Nanobody Design Against a STAS Domain Protein

The target is a STAS domain-containing protein from Winogradskyella.

Target sequence: MAITIEENNGIYEVQGPLTVNTAKNFQSHCELIMNHDKQLTIDVQFLTDIDEDGIKAIHALYTNAIYKDCAFFIEGNRSKKLYEAFPFTVAAA

Starting nanobody, numbered sequentially along the chain: QVQLVESGGGLVQAGDSLRLSCAASGLTGTILEMGWFRQAPGREREFVASIAINGRTFYGTDSVKGRFAISRDNAKNTMYLQMNSLKPEDTAVYYCAANVISPDDLYYTYWGQGTQVTVSS

Co-folded model of the target and the binder:
Amino acid sequence: MAITIEENNGIYEVQGPLTVNTAKNFQSHCELIMNHDKQLTIDVQFLTDIDEDGIKAIHALYTNAIYKDCAFFIEGNRSKKLYEAFPFTVAAA
Amino acid sequence: QVQLVESGGGLVQAGDSLRLSCAASGLTGTILEMGWFRQAPGREREFVASIAINGRTFYGTDSVKGRFAISRDNAKNTMYLQMNSLKPEDTAVYYCAANVISPDDLYYTYWGQGTQVTVSS
């Protein structure tokens, strides 16, 4: 199963599984966006699965955003697992 | 083990100010971000404000952004929330939280026990 990232009105919709097989590609793609735009907003409502490798990829993006002075926001309904790991990175309505 | 201790809560009148403090102890990693959440009875916990190690700040709503100011003293591992022009709607238990990364790249979130803020009309 592949993961897809599609931009829609400045928000990057993430679809599919974010797991050991997809996490590296997801992270690399998001880092390119953040480096170029100095900002990244992802919508996670269409994630079909997330495991510890997926969480680790999001941790890396979050950490890189802080050190590179980029904005990183997560939108969409979060699983309990994702919310517990990332309480702060929430886009304001 | 990391412990977060909130202080500075209390009972005030609408229009008053309060300053909350959150002190971290037992730190064995780097605090990447610290922040405040609040929870009123019967409601879900909501994000109030946070400050990252690079000094960048985030605020939960426009109403909070104009009235609250977050700051951080990295030398003391302490975070402050200055709350001005308080409204009855700000009444809640305020919780401190911190995201910590260990030298081994393990990621932890810690929460304080909370401090009550009550704003009378």

All structures and effects of sequence changes described here are computed predictions, not measurements.

Problem: What does R56F+A97V do, placing hydrophobic replacements in the binder's CDR2 and CDR3?

Solution: The pair is computed to be unfavorable, and the starting design remains the baseline. No reliable complex emerges. Phenylalanine cannot reproduce binder Arg56's salt bridge to target Asp69 or its hydrogen bonds to the target backbone at Asp69 and Cys70. That is a plausible cause, but binder Ala97, against target Phe88, changes too.

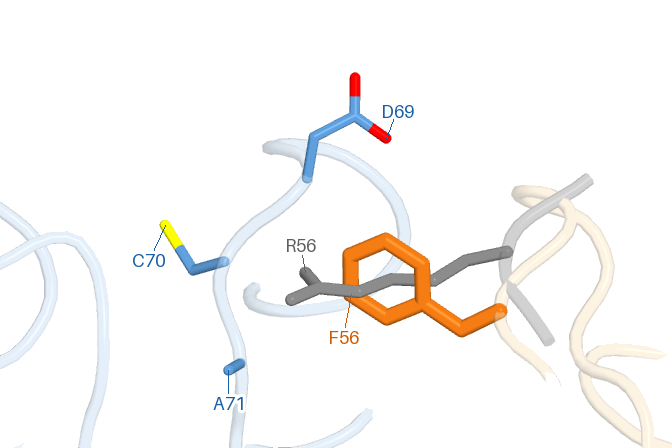
R56F is shown near target Asp69, Cys70 and Ala71, with the old side chain gray, the new one orange and target residues blue. Each close-up shows one of several predicted models, with close polar atoms joined by dashes; a bond that most other predictions lack is treated as absent in the text.

Problem: How does A52R, a long, positively charged replacement in CDR2, fare?

Solution: It is computed to be strongly favorable and becomes the baseline. Binder Ala52 has no lasting contact, whereas arginine lies against target Ile66 and hydrogen-bonds to the target backbone at Ala65 and Cys70. Its reach and donor groups probably suit the carbonyls near this helix end. Binder Leu32 also gains contact with Ile66, while binder Asn54 loses its hydrogen bond there.

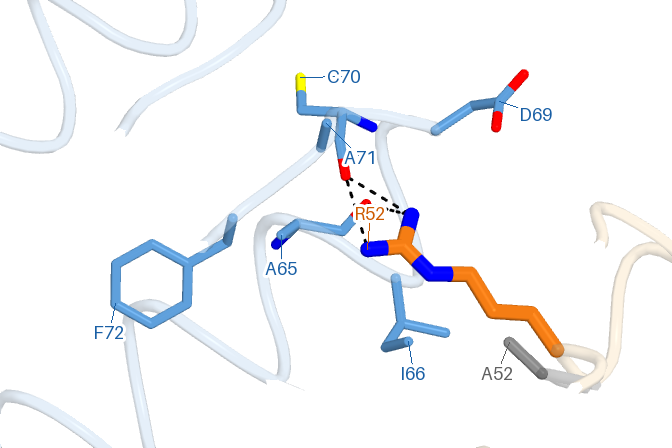
A52R is shown with target Ala65, Ile66 and Cys70.

Problem: What happens when G35F adds an aromatic ring to CDR1?

Solution: The result is computed to be strongly unfavorable, so glycine stays. Binder Gly35 only grazes target Phe88, and the new ring packs against it. However, binder Leu32, Glu33 and Phe37 lose their packing on target Ile66, Phe88 and Pro87, respectively. The added side chain seems to disturb its neighbors' fit.

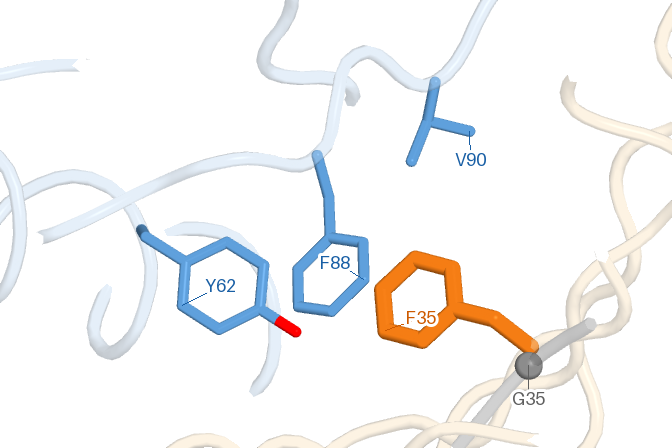
G35F appears beside target Tyr62, Phe88 and Val90.

Problem: What follows from Y107L, which makes an aromatic CDR3 position aliphatic?

Solution: It is computed to be about neutral, and the baseline keeps tyrosine. Leucine preserves the packing on target His59 and Tyr62 but drops target Phe86, and binder Thr109 loses a hydrogen bond to the backbone of target Ala85. Those lost contacts appear dispensable.

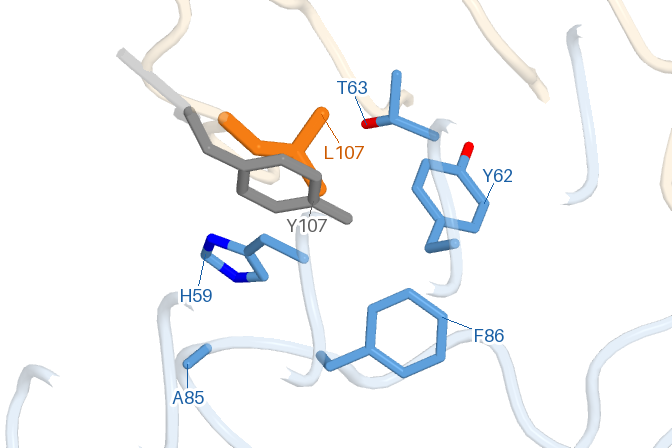
Y107L is shown with target His59, Tyr62 and Phe86.

Problem: How does N99S+Y107P, with smaller residues at both CDR3 positions, compare?

Solution: This round is computed to be favorable, and both replacements join the baseline. Binder Ser99 still rests against target Tyr62 and Phe88, though without asparagine's hydrogen bond to Tyr62. Binder Pro107 keeps target His59 and Tyr62 but not Phe86, and binder Leu106 now meets target Lys56 and His59. Proline may shape the loop to present that leucine, although neither replacement is tested alone.

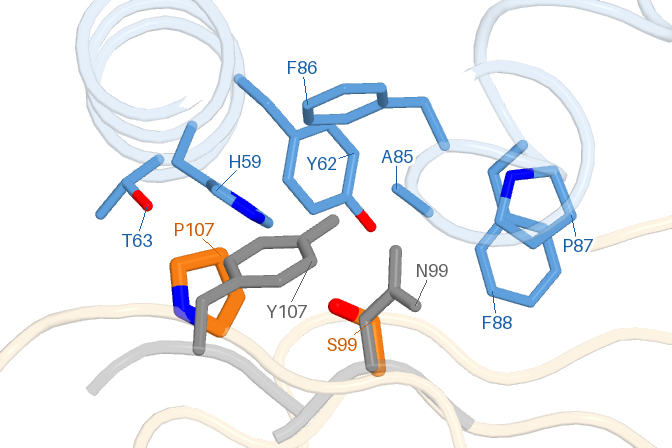
N99S+Y107P is shown with target His59, Tyr62 and Phe88.

Problem: What comes of G35M+I53Y, enlarging residues in CDR1 and CDR2?

Solution: The combination is computed to be unfavorable and is not kept. Where the old residues only brush the target, binder Met35 packs against target Phe88, and binder Tyr53 against target Ile66 and Tyr67. New contacts form elsewhere too, but binder Ser50 and Ser99 lose Phe88. Disturbance around that ring may outweigh the gains, though the replacements' effects cannot be separated.

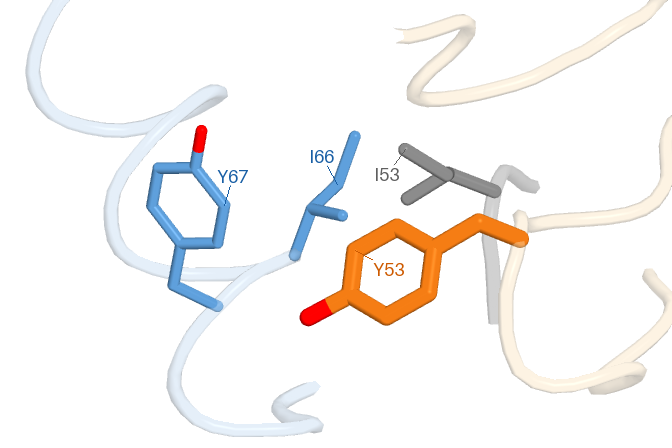
I53Y appears beside target Ile66 and Tyr67.

Problem: What if E33N+R52H exchanges charged residues in CDR1 and CDR2 for shorter polar ones?

Solution: Computed to be strongly unfavorable, the pair leaves the baseline unchanged. The variant has no dependable placement on the target. In the baseline, binder Glu33 hydrogen-bonds to target Tyr62 and lies against target Phe88, while binder Arg52 reaches target Ile66 and the Cys70 backbone. The shorter side chains may fail to span either gap.

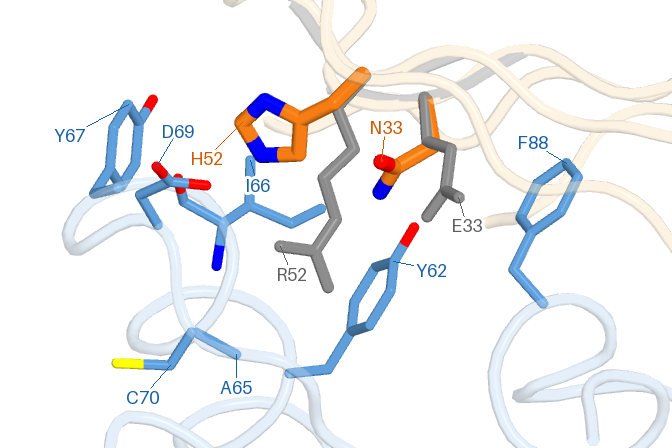
E33N+R52H is overlaid on the baseline pose, near target Tyr62, Ile66, Cys70 and Phe88.

Problem: What about E33D alone, which keeps the charge and removes one methylene?

Solution: It is computed to be unfavorable, and glutamate stays. Aspartate retains both the hydrogen bond to target Tyr62 and the packing on target Phe88, and binder Arg52 even gains a salt bridge to target Asp69. The contacts do not explain this decline.

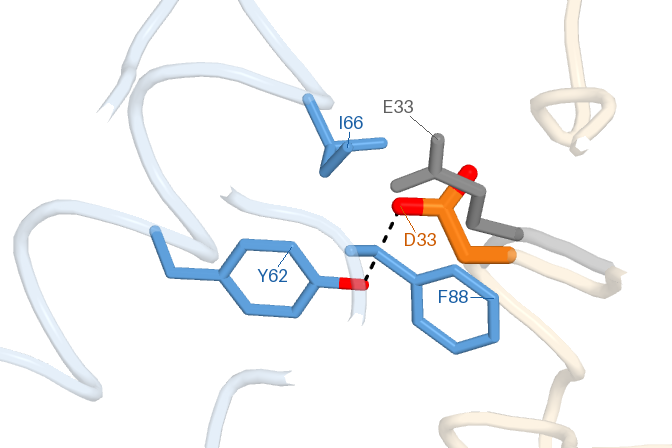
E33D is shown with target Tyr62, Ile66 and Phe88.

Problem: How does S50Y+L106K fare, with a ring in CDR2 and a charge in CDR3?

Solution: Together they are computed to be unfavorable, so neither carries forward. Binder Tyr50 keeps serine's contact with target Phe88 and adds a hydrogen bond to its backbone. Binder Lys106, however, only skims target His59, where leucine rests against both Lys56 and His59. Lost packing and a like charge near target Lys56 may be responsible, though tyrosine could contribute.

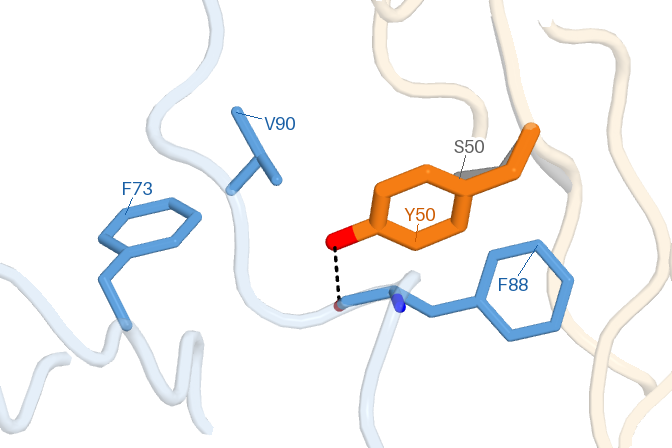
S50Y appears beside target Phe73, Phe88 and Val90.

Problem: What does E33S, a small neutral replacement in CDR1, do?

Solution: Serine is computed to be strongly unfavorable, and the baseline stands. No convincing complex is predicted. Serine probably cannot reach target Tyr62 and Phe88 as glutamate does. Alongside aspartate's milder decline, this suggests that both length and the carboxylate matter.

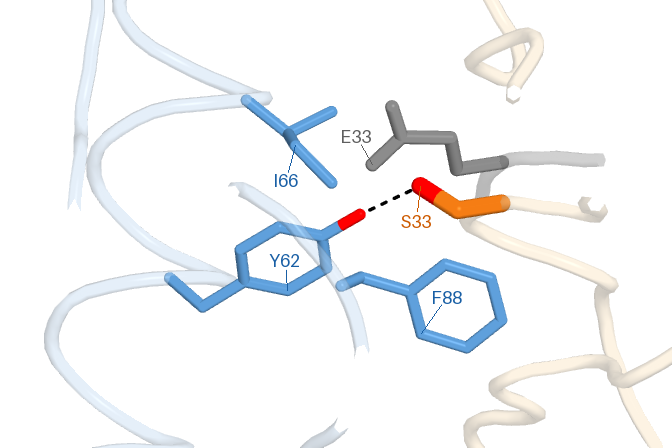
E33S is shown with target Tyr62, Ile66 and Phe88.

Problem: What is the effect of R52F+A98K, in CDR2 and CDR3?

Solution: The effect is computed to be strongly unfavorable, and both are set aside. The binder's position becomes uncertain. Phenylalanine cannot donate binder Arg52's hydrogen bond to the backbone of target Cys70, while lysine puts bulk and charge where binder Ala98 lightly touches target Phe88. Either could disrupt the fit.

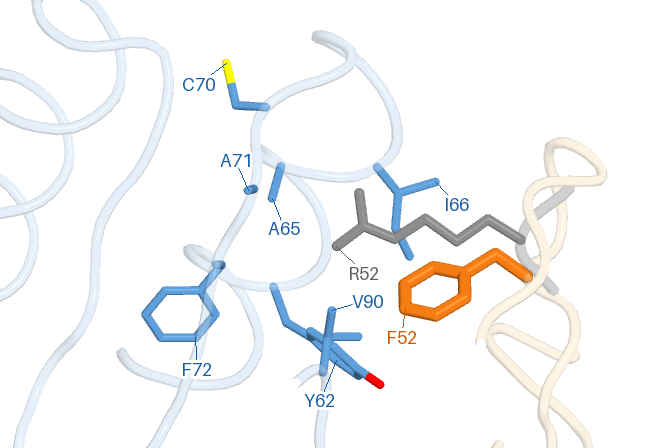
R52F is shown near target Ala65, Ile66 and Cys70.

Problem: How does a branched side chain in CDR1, G35I, compare with glycine?

Solution: It is computed to be strongly unfavorable, so glycine remains. Isoleucine turns a faint contact with target Phe88 into direct packing, but binder Ser50 loses that ring and binder Leu32 loses target Tyr67. As with phenylalanine, filling this space seems to displace other contacts.

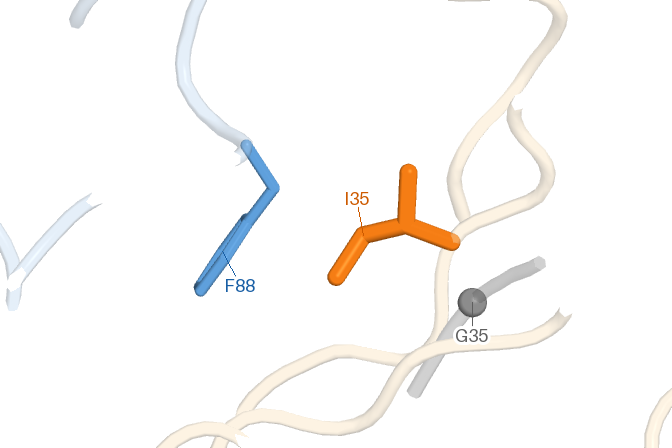
G35I appears beside target Phe88.

Problem: What happens with A97K+I101L, both in CDR3?

Solution: This pair is computed to be strongly unfavorable and is dropped. Binder Lys97 presses against target Pro87 and Phe88, where alanine only grazes Phe88. Binder Leu101, like the isoleucine before it, hardly engages the target, and binder Leu106 loses target Lys56 and His59. A charge against a nonpolar patch is a plausible cost, though this round does not isolate it.

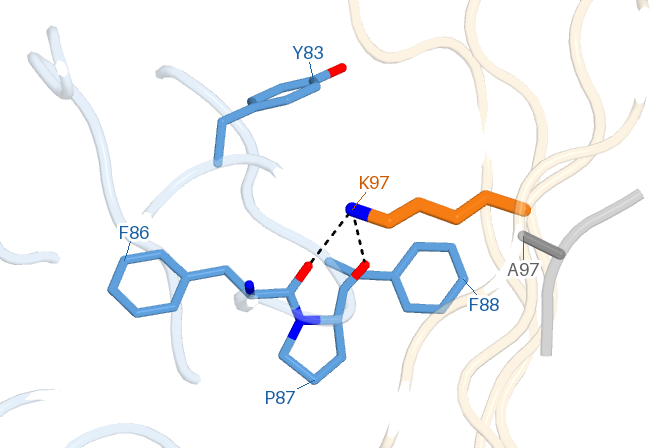
A97K is shown with target Tyr83, Phe86, Pro87 and Phe88.

Problem: What does A97F+T109V bring by making CDR3 more hydrophobic?

Solution: The outcome is computed to be strongly unfavorable, leaving the baseline in place. Binder Phe97 finds no stable contact, and binder Val109 meets target Phe88 instead of threonine's partner, Pro87. Binder Ser50 loses Phe88, and binder Arg56 loses its hydrogen bond to the backbone of target Asp69. These scattered changes suggest a shifted interface.

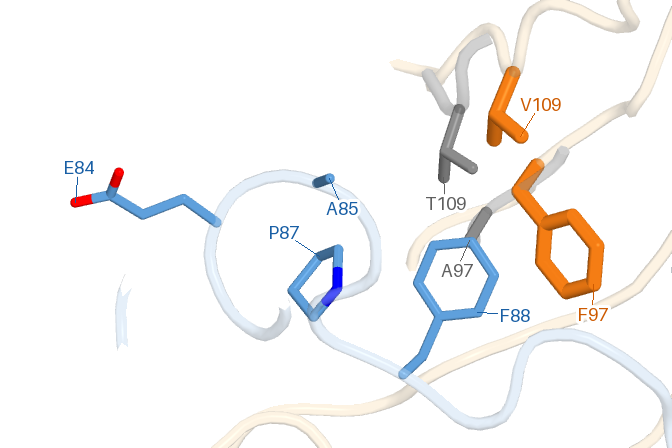
A97F+T109V is shown near target Pro87 and Phe88.

Problem: What if the same valine has a different CDR3 partner, in Y108S+T109V?

Solution: This pairing is computed to be favorable and becomes the baseline. Binder position 108 has no persistent target contact before or after, and binder Val109 rests on target Pro87 as threonine does. Farther away, binder Phe58 gains target Ala92 and binder Tyr59 forms a backbone-to-backbone hydrogen bond with target Ala93, while binder Pro107 loses target Tyr62. The benefit may be indirect and cannot be assigned to either replacement.

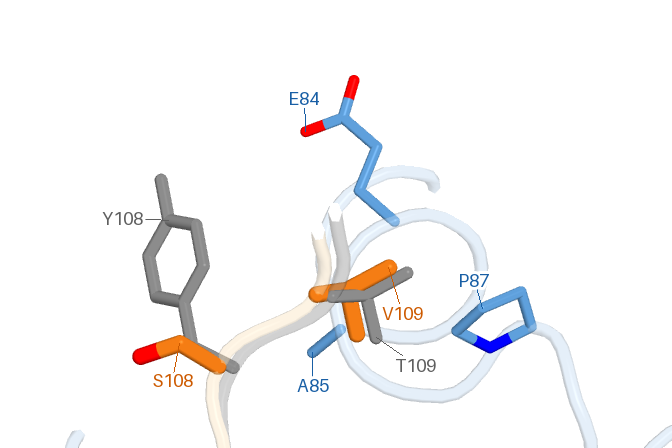
Y108S+T109V appears with target Glu84, Ala85 and Pro87.

Problem: How does G35S+S50G fare, swapping glycine and serine between CDR1 and CDR2?

Solution: The swap is computed to be strongly unfavorable and is not adopted. Binder Ser35 packs against target Phe88, but binder Gly50 gives up serine's contact with it. The recently gained contacts with target Ala92 and Ala93 vanish, as does binder Leu106's with target His59. Touching Phe88 from another position apparently does not compensate.

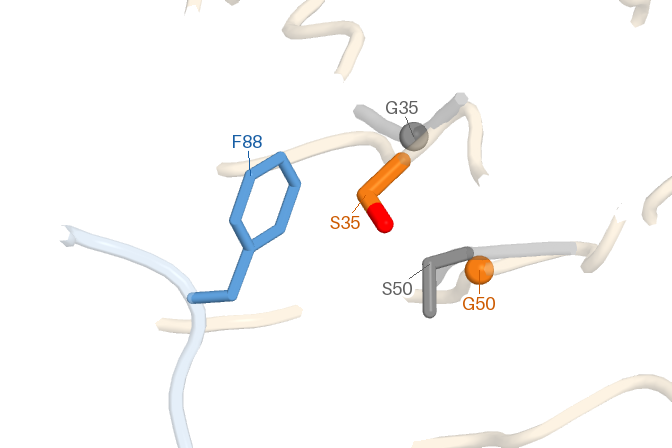
G35S+S50G is shown beside target Phe88.

The best design overall carries A52R+N99S+Y107P+Y108S+T109V. It is computed to be strongly favorable relative to the start, with a confidently predicted interface.

Final sequence: QVQLVESGGGLVQAGDSLRLSCAASGLTGTILEMGWFRQAPGREREFVASIRINGRTFYGTDSVKGRFAISRDNAKNTMYLQMNSLKPEDTAVYYCAASVISPDDLPSVYWGQGTQVTVSS

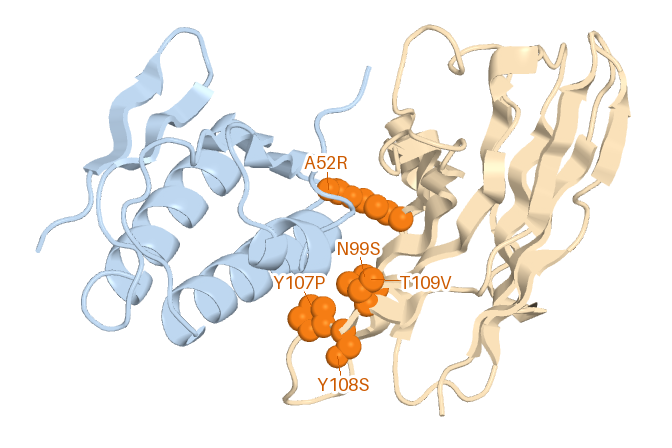
The final complex shows the target in pale blue and the binder in pale orange, with side chains that differ from the start as orange spheres.

The predictions favor a binder that surrounds target Pro87 and Phe88 without crowding them. Binder Phe37, Val109 and Trp111 supply nonpolar surface for the proline, while Glu33, Phe37 and the small Ser50 and Ser99 meet the ring. Binder position 33 does best with glutamate, which also hydrogen-bonds to target Tyr62.

Around target Ile66, Asp69 and Cys70, they favor long hydrogen-bond donors: binder Arg52, the clearest single gain, and binder Arg56, with its salt bridge. Hydrophobic binder residues extend the interface, with Leu32 on target Ile66 and Tyr67, Phe58 on target Phe73 and Ala92, and Leu106 and Pro107 on target His59.

The predictions disfavor adding a side chain at binder Gly35 or shortening binder Glu33. On evidence from paired replacements only, they also disfavor enlarging binder Ala97 or removing either arginine. Extra contact with target Phe88 is best avoided when it comes at the expense of the surrounding fit.